User: A phenylalanine sits beside a tyrosine, the pair flanked by cysteines, in a loop of my target, a DUF3299 domain-containing protein from Flavobacteriales. What does this site want from a 94-residue minibinder?

Target: MRWLTLKHLFVLLLALQVSSFINKEPFNLSWKSLSETSFSEYFNETKNIWTLEGVFPVSIRKLNGSDVKITGYVIPIDIKKRSYVLSAYPYSSCYFCGGAGPESIVNLQLNDLNHHIETDAIKTFSGVLDLQSRPKNGFYFTLINARIEN

Starting binder: DHFLRGLSPRERRAVRRVRRYFRRARRRLLRLLRRLRGRSLEEAAEEVERFLQREQEIAFRRYGGPNERAARIEILRQVQILRDEFLFHRGQQQ

The two are predicted to dock like this:
Amino acid sequence: MRWLTLKHLFVLLLALQVSSFINKEPFNLSWKSLSETSFSEYFNETKNIWTLEGVFPVSIRKLNGSDVKITGYVIPIDIKKRSYVLSAYPYSSCYFCGGAGPESIVNLQLNDLNHHIETDAIKTFSGVLDLQSRPKNGFYFTLINARIEN
Amino acid sequence: DHFLRGLSPRERRAVRRVRRYFRRARRRLLRLLRRLRGRSLEEAAEEVERFLQREQEIAFRRYGGPNERAARIEILRQVQILRDEFLFHRGQQQ
Repeated sequence: MRWLTLKHLFVLLLALQVSSFINKEPFNLSWKSLSETSFSEYFNETKNIWTLEGVFPVSIRKLNGSDVKITGYVIPIDIKKRSYVLSAYPYSSCYFCGGAGPESIVNLQLNDLNHHIETDAIKTFSGVLDLQSRPKNGFYFTLINARIEN
Repeated sequence: DHFLRGLSPRERRAVRRVRRYFRRARRRLLRLLRRLRGRSLEEAAEEVERFLQREQEIAFRRYGGPNERAARIEILRQVQILRDEFLFHRGQQQ
């Protein structure tokens, strides 16, 4: 009887440990939250052009520098360098086909460049969210050290 | 479209006029790109940027008055989209 009670306590302690590891999962980042980003006029004195700065809502500003995960359509942007973005929309309706705005793409800085990912594959990526209001590379959102979750 | 949801009906109409203008500008850009097929990336990019800056200037004069902040933002958004579309398609041809 008391020997079985210790087994139940051990199983309960293991369940608490598993629950603690689950609580360290990346935060879920939604396209809805990213789409709440607004834009303001910005004069880039270096390039002497008018462009846009991103103004991020609190819902994603608080996630800047945190590990996040997001699911979307994979779109290759440089085939030779194996550079990808994650899109809210499939290729035919995406930002690069004039179907959506800059709030609908996330740049992926992969931690491992040996991945071959087909266009429009639906994948979940995790990584450190990096927000750039005045991006040099044109991406307002980036996942740093990005990795496939499934 | 979250940008439109935050706008008054008048502002939404102004944004839609800008979007209609840039749908036409996109068709002009596609014609320009056909003429540039034999050019280097650097030469093509210079021509495309001149085209986009001219379209931006025209659109600002027509739609982007001092009280038309939503229209001005949409003009810059459309120019950015067209520039990135051009660069994307050139990157696919490498």

Model: Every structure and outcome here is a computed prediction, with nothing measured in an assay. The binder's third helix runs from the target's strands around Glu41 and Trp50 to that loop's Tyr95 and Phe96. Each variant mutates the incumbent, the best binder so far, and is compared with it.

User: Judge the variant with arginine 72 to histidine, isoleucine 73 to alanine and phenylalanine 88 to methionine: does binding drop?

Model: Yes, predicted binding drops sharply. The original residues supply, respectively, a salt bridge to target Glu41, packing against Phe39, and contact with Ile75, Ile77, Tyr91 and Phe96. The variant cannot be placed reliably, so its contacts offer no explanation.

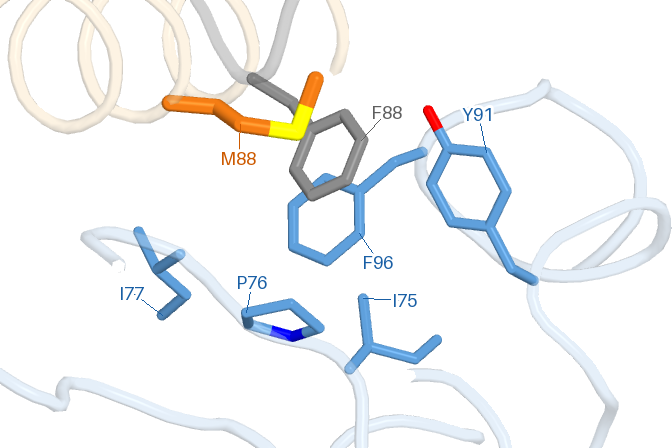
Phenylalanine 88 to methionine near target Ile75, Tyr91 and Phe96, with the old side chain gray, the new orange and target residues blue. Dashes in these pictures mark polar contacts in a single prediction; the text goes by what most predictions agree on, which may be fewer bonds.

User: How would arginine 26 to phenylalanine with glutamine 80 to arginine change the interaction?

Model: It would weaken it greatly, by prediction. Position 26, in the first helix, hardly meets the target either way. Arg80 trades glutamine's hydrogen bond to target Tyr140 for bonds to Tyr95 and the Gly138 backbone, while binder Ile73 leaves target Phe39. The longer side chain may unsettle the helix.

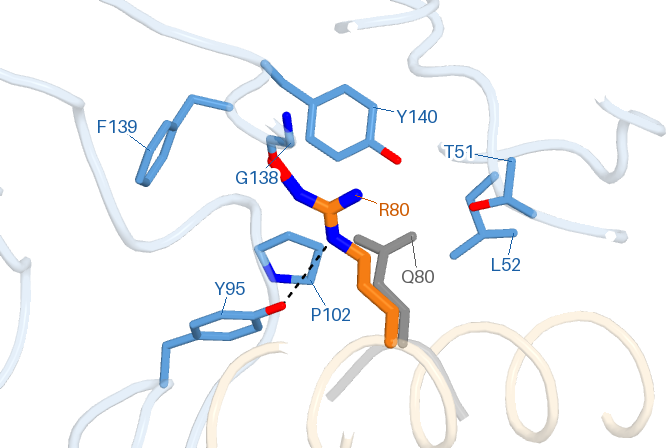
Glutamine 80 to arginine near target Tyr95, Gly138 and Tyr140.

User: Can I order phenylalanine 60 to arginine, isoleucine 81 to methionine and histidine 89 to tyrosine without losing binding?

Model: Yes, binding is predicted to improve, and this becomes the incumbent. Where Phe60 had no lasting contact, Arg60 reaches from the second helix to pair with negatively charged target Glu41 and lie against Trp50. Met81 keeps target Tyr95 and adds Gly98, while Tyr89 makes no consistent contact. The salt bridge plausibly helps, though its effect is not isolated.

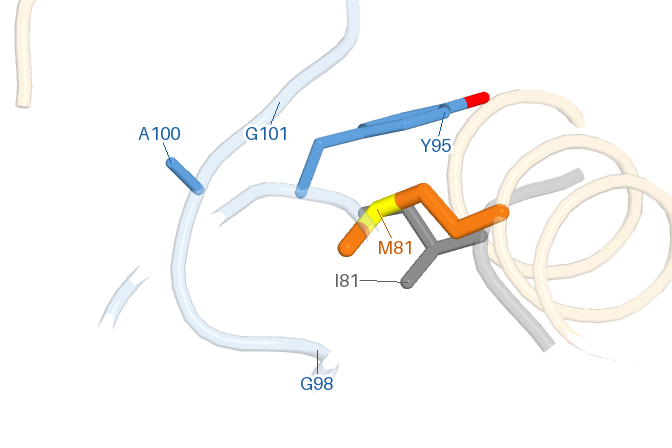
Isoleucine 81 to methionine near target Tyr95 and Gly98.

User: Were the binder to carry isoleucine 73 to leucine and glutamine 94 to glutamate, how would it fare?

Model: Likely worse than the incumbent. Leu73 keeps target Phe39 and Ser40 and adds Glu41, while the binder's last residue only grazes target Lys80 in either form. These contacts do not explain the loss.

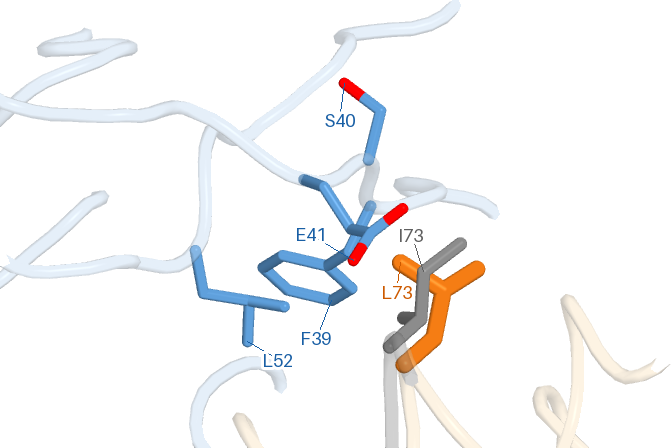
Isoleucine 73 to leucine near target Phe39, Ser40 and Glu41.

User: Is arginine 72 to leucine with leucine 87 to glutamate an improvement or a regression?

Model: A predicted regression. Leu72 still touches target Glu41 but has no charge to pair with it, a plausible cost. Position 87 holds no stable contact before or after, and binder Gln56 loses its hydrogen bond to the target's Trp50 backbone.

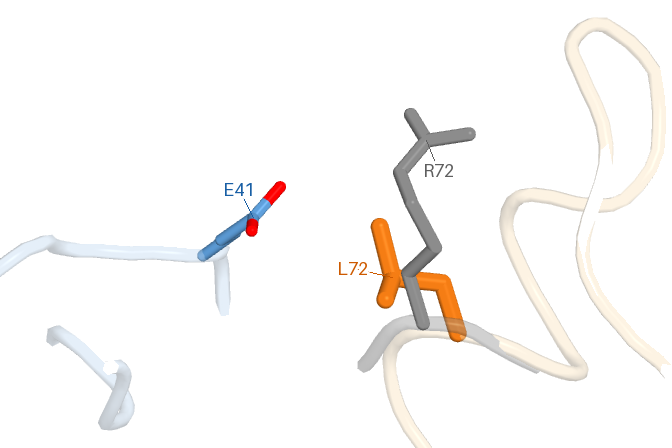
Arginine 72 to leucine beside target Glu41.

User: What do methionine 81 to alanine, aspartate 84 to asparagine and glutamate 85 to leucine do to affinity?

Model: They reduce predicted affinity. Ala81 keeps target Tyr95 but loses Gly98, and Leu85 merely brushes target Phe96, where glutamate rested. Asn84 preserves the hydrogen bond to target Tyr95 and adds Phe96, so thinner packing at 81 and 85 may be responsible.

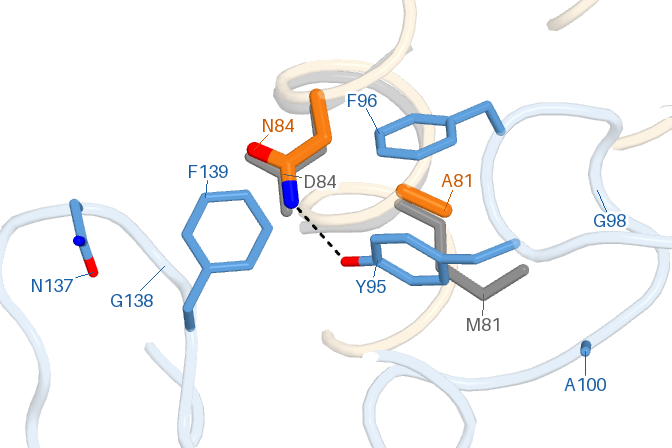
Aspartate 84 to asparagine and methionine 81 to alanine near target Tyr95, Phe96 and Gly98.

User: Judge aspartate 84 to tyrosine with phenylalanine 88 to isoleucine: does binding drop?

Model: No, predicted binding climbs, and both mutations join the incumbent. Tyr84 gives up aspartate's bond to target Tyr95, settles among Phe96, Pro102, Ile105 and Phe139, and hydrogen-bonds to the Gly138 backbone. Ile88 keeps target Ile75, Tyr91 and Phe96 but releases Ile77. An aromatic ring probably suits the largely nonpolar pocket around 84, although either mutation could contribute.

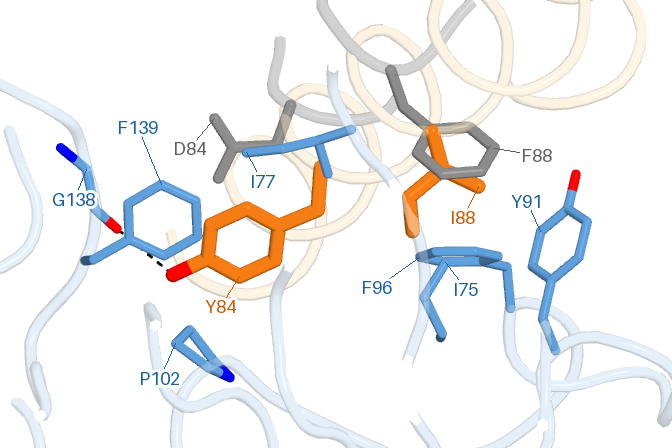
Phenylalanine 88 to isoleucine and aspartate 84 to tyrosine near target Ile75, Phe96, Pro102 and Phe139.

User: How would leucine 76 to arginine with glutamine 78 to leucine change the interaction?

Model: It would be expected to weaken it severely. Leu76 nestles against target Glu41, Trp50, Thr51 and Leu52; arginine gains a salt bridge to Glu41 but loses Thr51. Position 78 gives up only a faint touch of target Gly98. Burying a charge at 76 may cost more than the bridge repays.

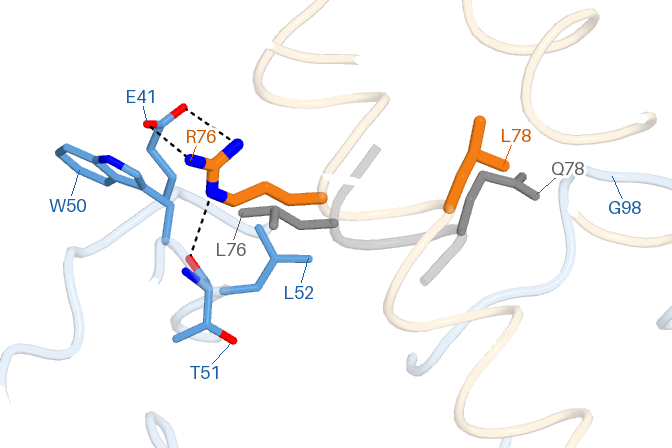
Leucine 76 to arginine and glutamine 78 to leucine near target Glu41, Trp50, Leu52 and Gly98.

User: Can I order arginine 77 to tyrosine with glutamine 80 to glycine without losing binding?

Model: No, predicted binding drops. Tyr77 keeps target Phe39, Leu52 and Pro102, but a hydrogen bond replaces the salt bridge to Glu103. Gly80 abandons glutamine's contacts with target Pro102 and Gly138, and glycine tends to destabilize helices. Either change could hurt.

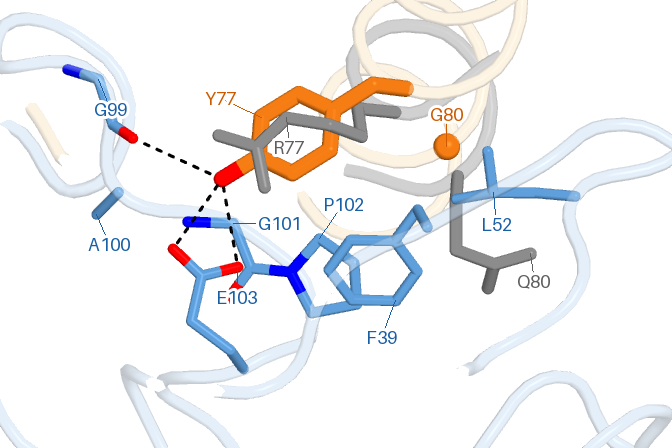
Arginine 77 to tyrosine and glutamine 80 to glycine near target Phe39, Pro102 and Glu103.

User: Were the binder to carry arginine 19 to asparagine and leucine 76 to aspartate, how would it fare?

Model: Likely far worse than the incumbent. Asn19 loses arginine's contact with target Gly99. Asp76 hydrogen-bonds to target Thr51 but no longer reaches Glu41 or Trp50. A short acid probably fits poorly between nonpolar side chains and a glutamate.

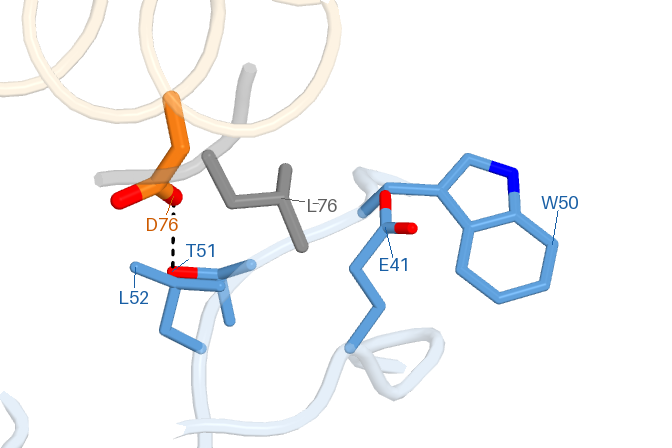
Leucine 76 to aspartate near target Glu41, Trp50, Thr51 and Leu52.

User: Is the variant with arginine 72 to lysine, arginine 77 to phenylalanine and leucine 87 to asparagine an improvement or a regression?

Model: A large predicted regression. Lys72 preserves the bridge to target Glu41. Phe77 retains packing but loses arginine's bonds to target Glu103 and the Gly99 backbone. Leu87 rests on target Ile77 and Phe139 in this incumbent, whereas asparagine only skims Ile77. Positions 77 and 87 are therefore the likelier causes.

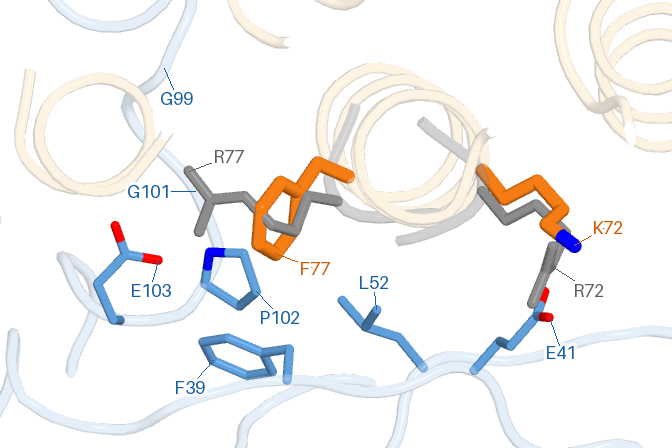
Arginine 77 to phenylalanine and arginine 72 to lysine near target Glu41, Gly99 and Glu103.

User: What do glutamine 56 to tyrosine and arginine 60 to glutamate do to affinity?

Model: They leave predicted affinity about the same, so the incumbent stays. Tyr56 lies against target Trp50 instead of bonding to its backbone, and Glu60 puts a like charge near target Glu41. A new hydrogen bond from binder Glu85 to target Tyr91 may compensate, or the Arg60 bridge may matter less than it appeared to.

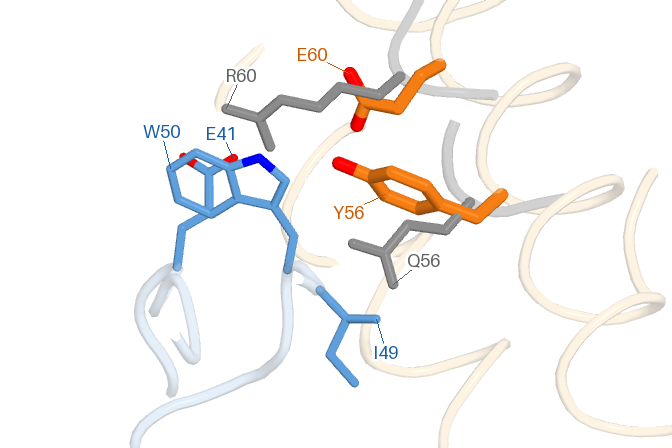
Glutamine 56 to tyrosine and arginine 60 to glutamate near target Glu41, Ile49 and Trp50.

User: Judge isoleucine 73 to tyrosine, glutamine 80 to threonine and methionine 81 to isoleucine: does binding drop?

Model: Yes, modelled binding drops steeply. Tyr73 exchanges target Ser40 and Glu41 for Leu52, Thr80 loses the bond to target Gly138, and Ile81 loses target Tyr95, Ala100 and Pro102. The shorter, branched side chains at 80 and 81 seem to lack the reach for these loops.

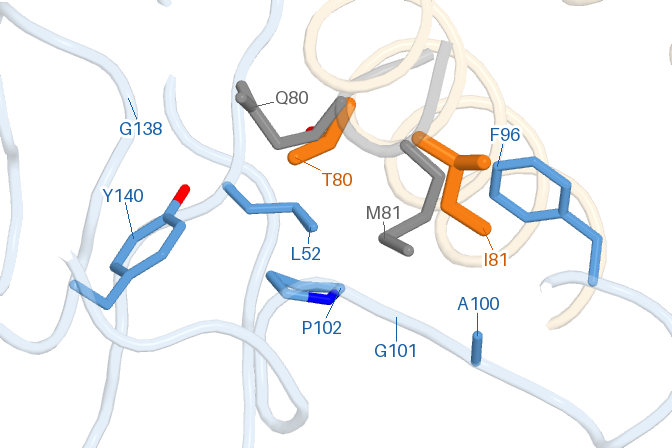
Methionine 81 to isoleucine and glutamine 80 to threonine near target Phe96, Pro102 and Gly138.

User: How would leucine 76 to tryptophan with glutamate 85 to tyrosine change the interaction?

Model: It would weaken it greatly in the prediction. Trp76 leaves target Glu41 and Trp50 for Tyr95 and Pro102, Tyr85 loses glutamate's contact with target Phe96, and the whole binder shifts. Tryptophan may be too bulky for leucine's place.

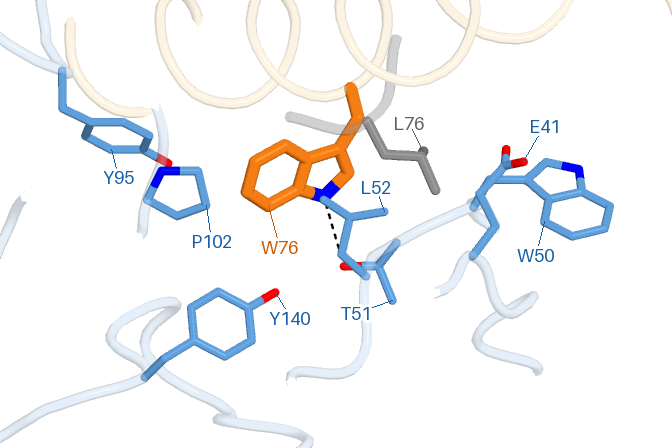
Leucine 76 to tryptophan near target Trp50, Thr51, Leu52 and Tyr95.

User: Can I order isoleucine 73 to tryptophan with glutamine 94 to arginine without losing binding?

Model: No, binding is expected to fall a long way. Trp73 touches target Ser40 but loses Phe39 and Glu41. Gln94 in this incumbent hydrogen-bonds to target Asp78 and the Ile79 and Lys80 backbones, while arginine just brushes Ile79 and His116. Both ends of the interface appear to suffer.

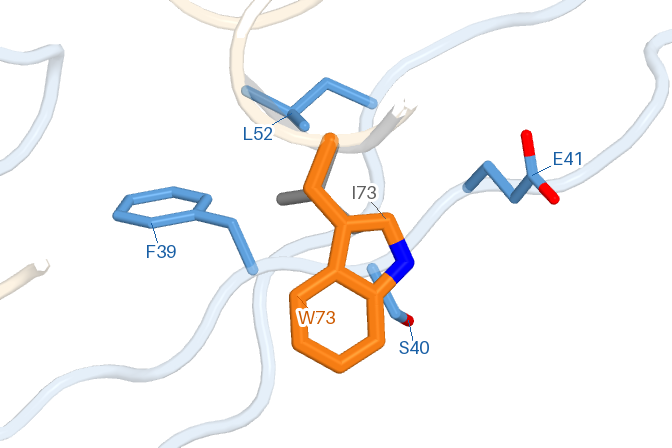
Isoleucine 73 to tryptophan near target Phe39, Ser40 and Glu41.

User: Were the binder to carry isoleucine 73 to leucine, arginine 77 to leucine and glutamine 80 to glutamate, how would it fare?

Model: Likely much worse than the incumbent. Neither leucine reaches target Phe39, and Leu77 keeps only target Pro102, forfeiting the Glu103 bridge. Glu80 bonds to target Tyr140 instead of Gly138. Removing a positive charge and adding a negative one near an acidic surface may compound the lost packing.

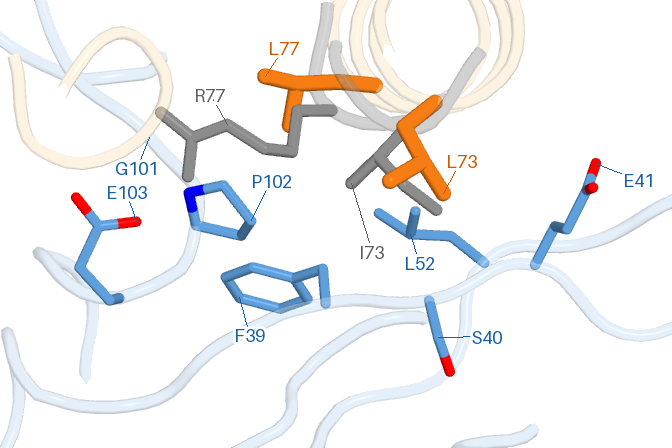
Arginine 77 to leucine and isoleucine 73 to leucine near target Phe39, Pro102 and Glu103.

User: Which design comes out best?

Model: The one combining phenylalanine 60 to arginine, isoleucine 81 to methionine, aspartate 84 to tyrosine, phenylalanine 88 to isoleucine and histidine 89 to tyrosine. It is predicted to bind far better than the start, with a confidently modelled interface.

Final binder: DHFLRGLSPRERRAVRRVRRYFRRARRRLLRLLRRLRGRSLEEAAEEVERFLQREQEIARRRYGGPNERAARIEILRQVQMLRYEFLIYRGQQQ

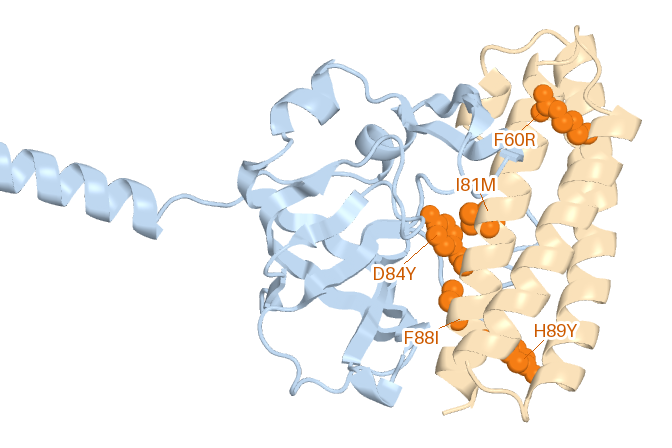
The final complex, with the target pale blue, the binder pale orange and side chains that differ from the start as orange spheres.

User: What does this target want from a binder?

Model: The predictions favor an interface carried by the binder's third helix, though mutations always come in groups, so individual preferences are inferences. Against the target's strands, they favor medium-sized nonpolar residues, Ile73 and Leu76, with positive charges at 72 and 77 facing target Glu41 and Glu103. Along the target's loops, they favor Gln80 for backbone hydrogen bonding, a long, flexible Met81, and Tyr84 in the pocket by target Phe96 and Phe139. Binder Leu87 and Ile88 cover the adjoining nonpolar patch, and Gln94 ties down the tail. Positions 56 and 60 look more tolerant.

The predictions disfavor large aromatics at 73 or 76, charge at 76, neutral replacements at 72 or 77, and shorter side chains at 80 or 81. Even leucine at 73, or a charged residue at 80, appears only in poorer variants, and a new salt bridge or hydrogen bond need not make up for lost packing.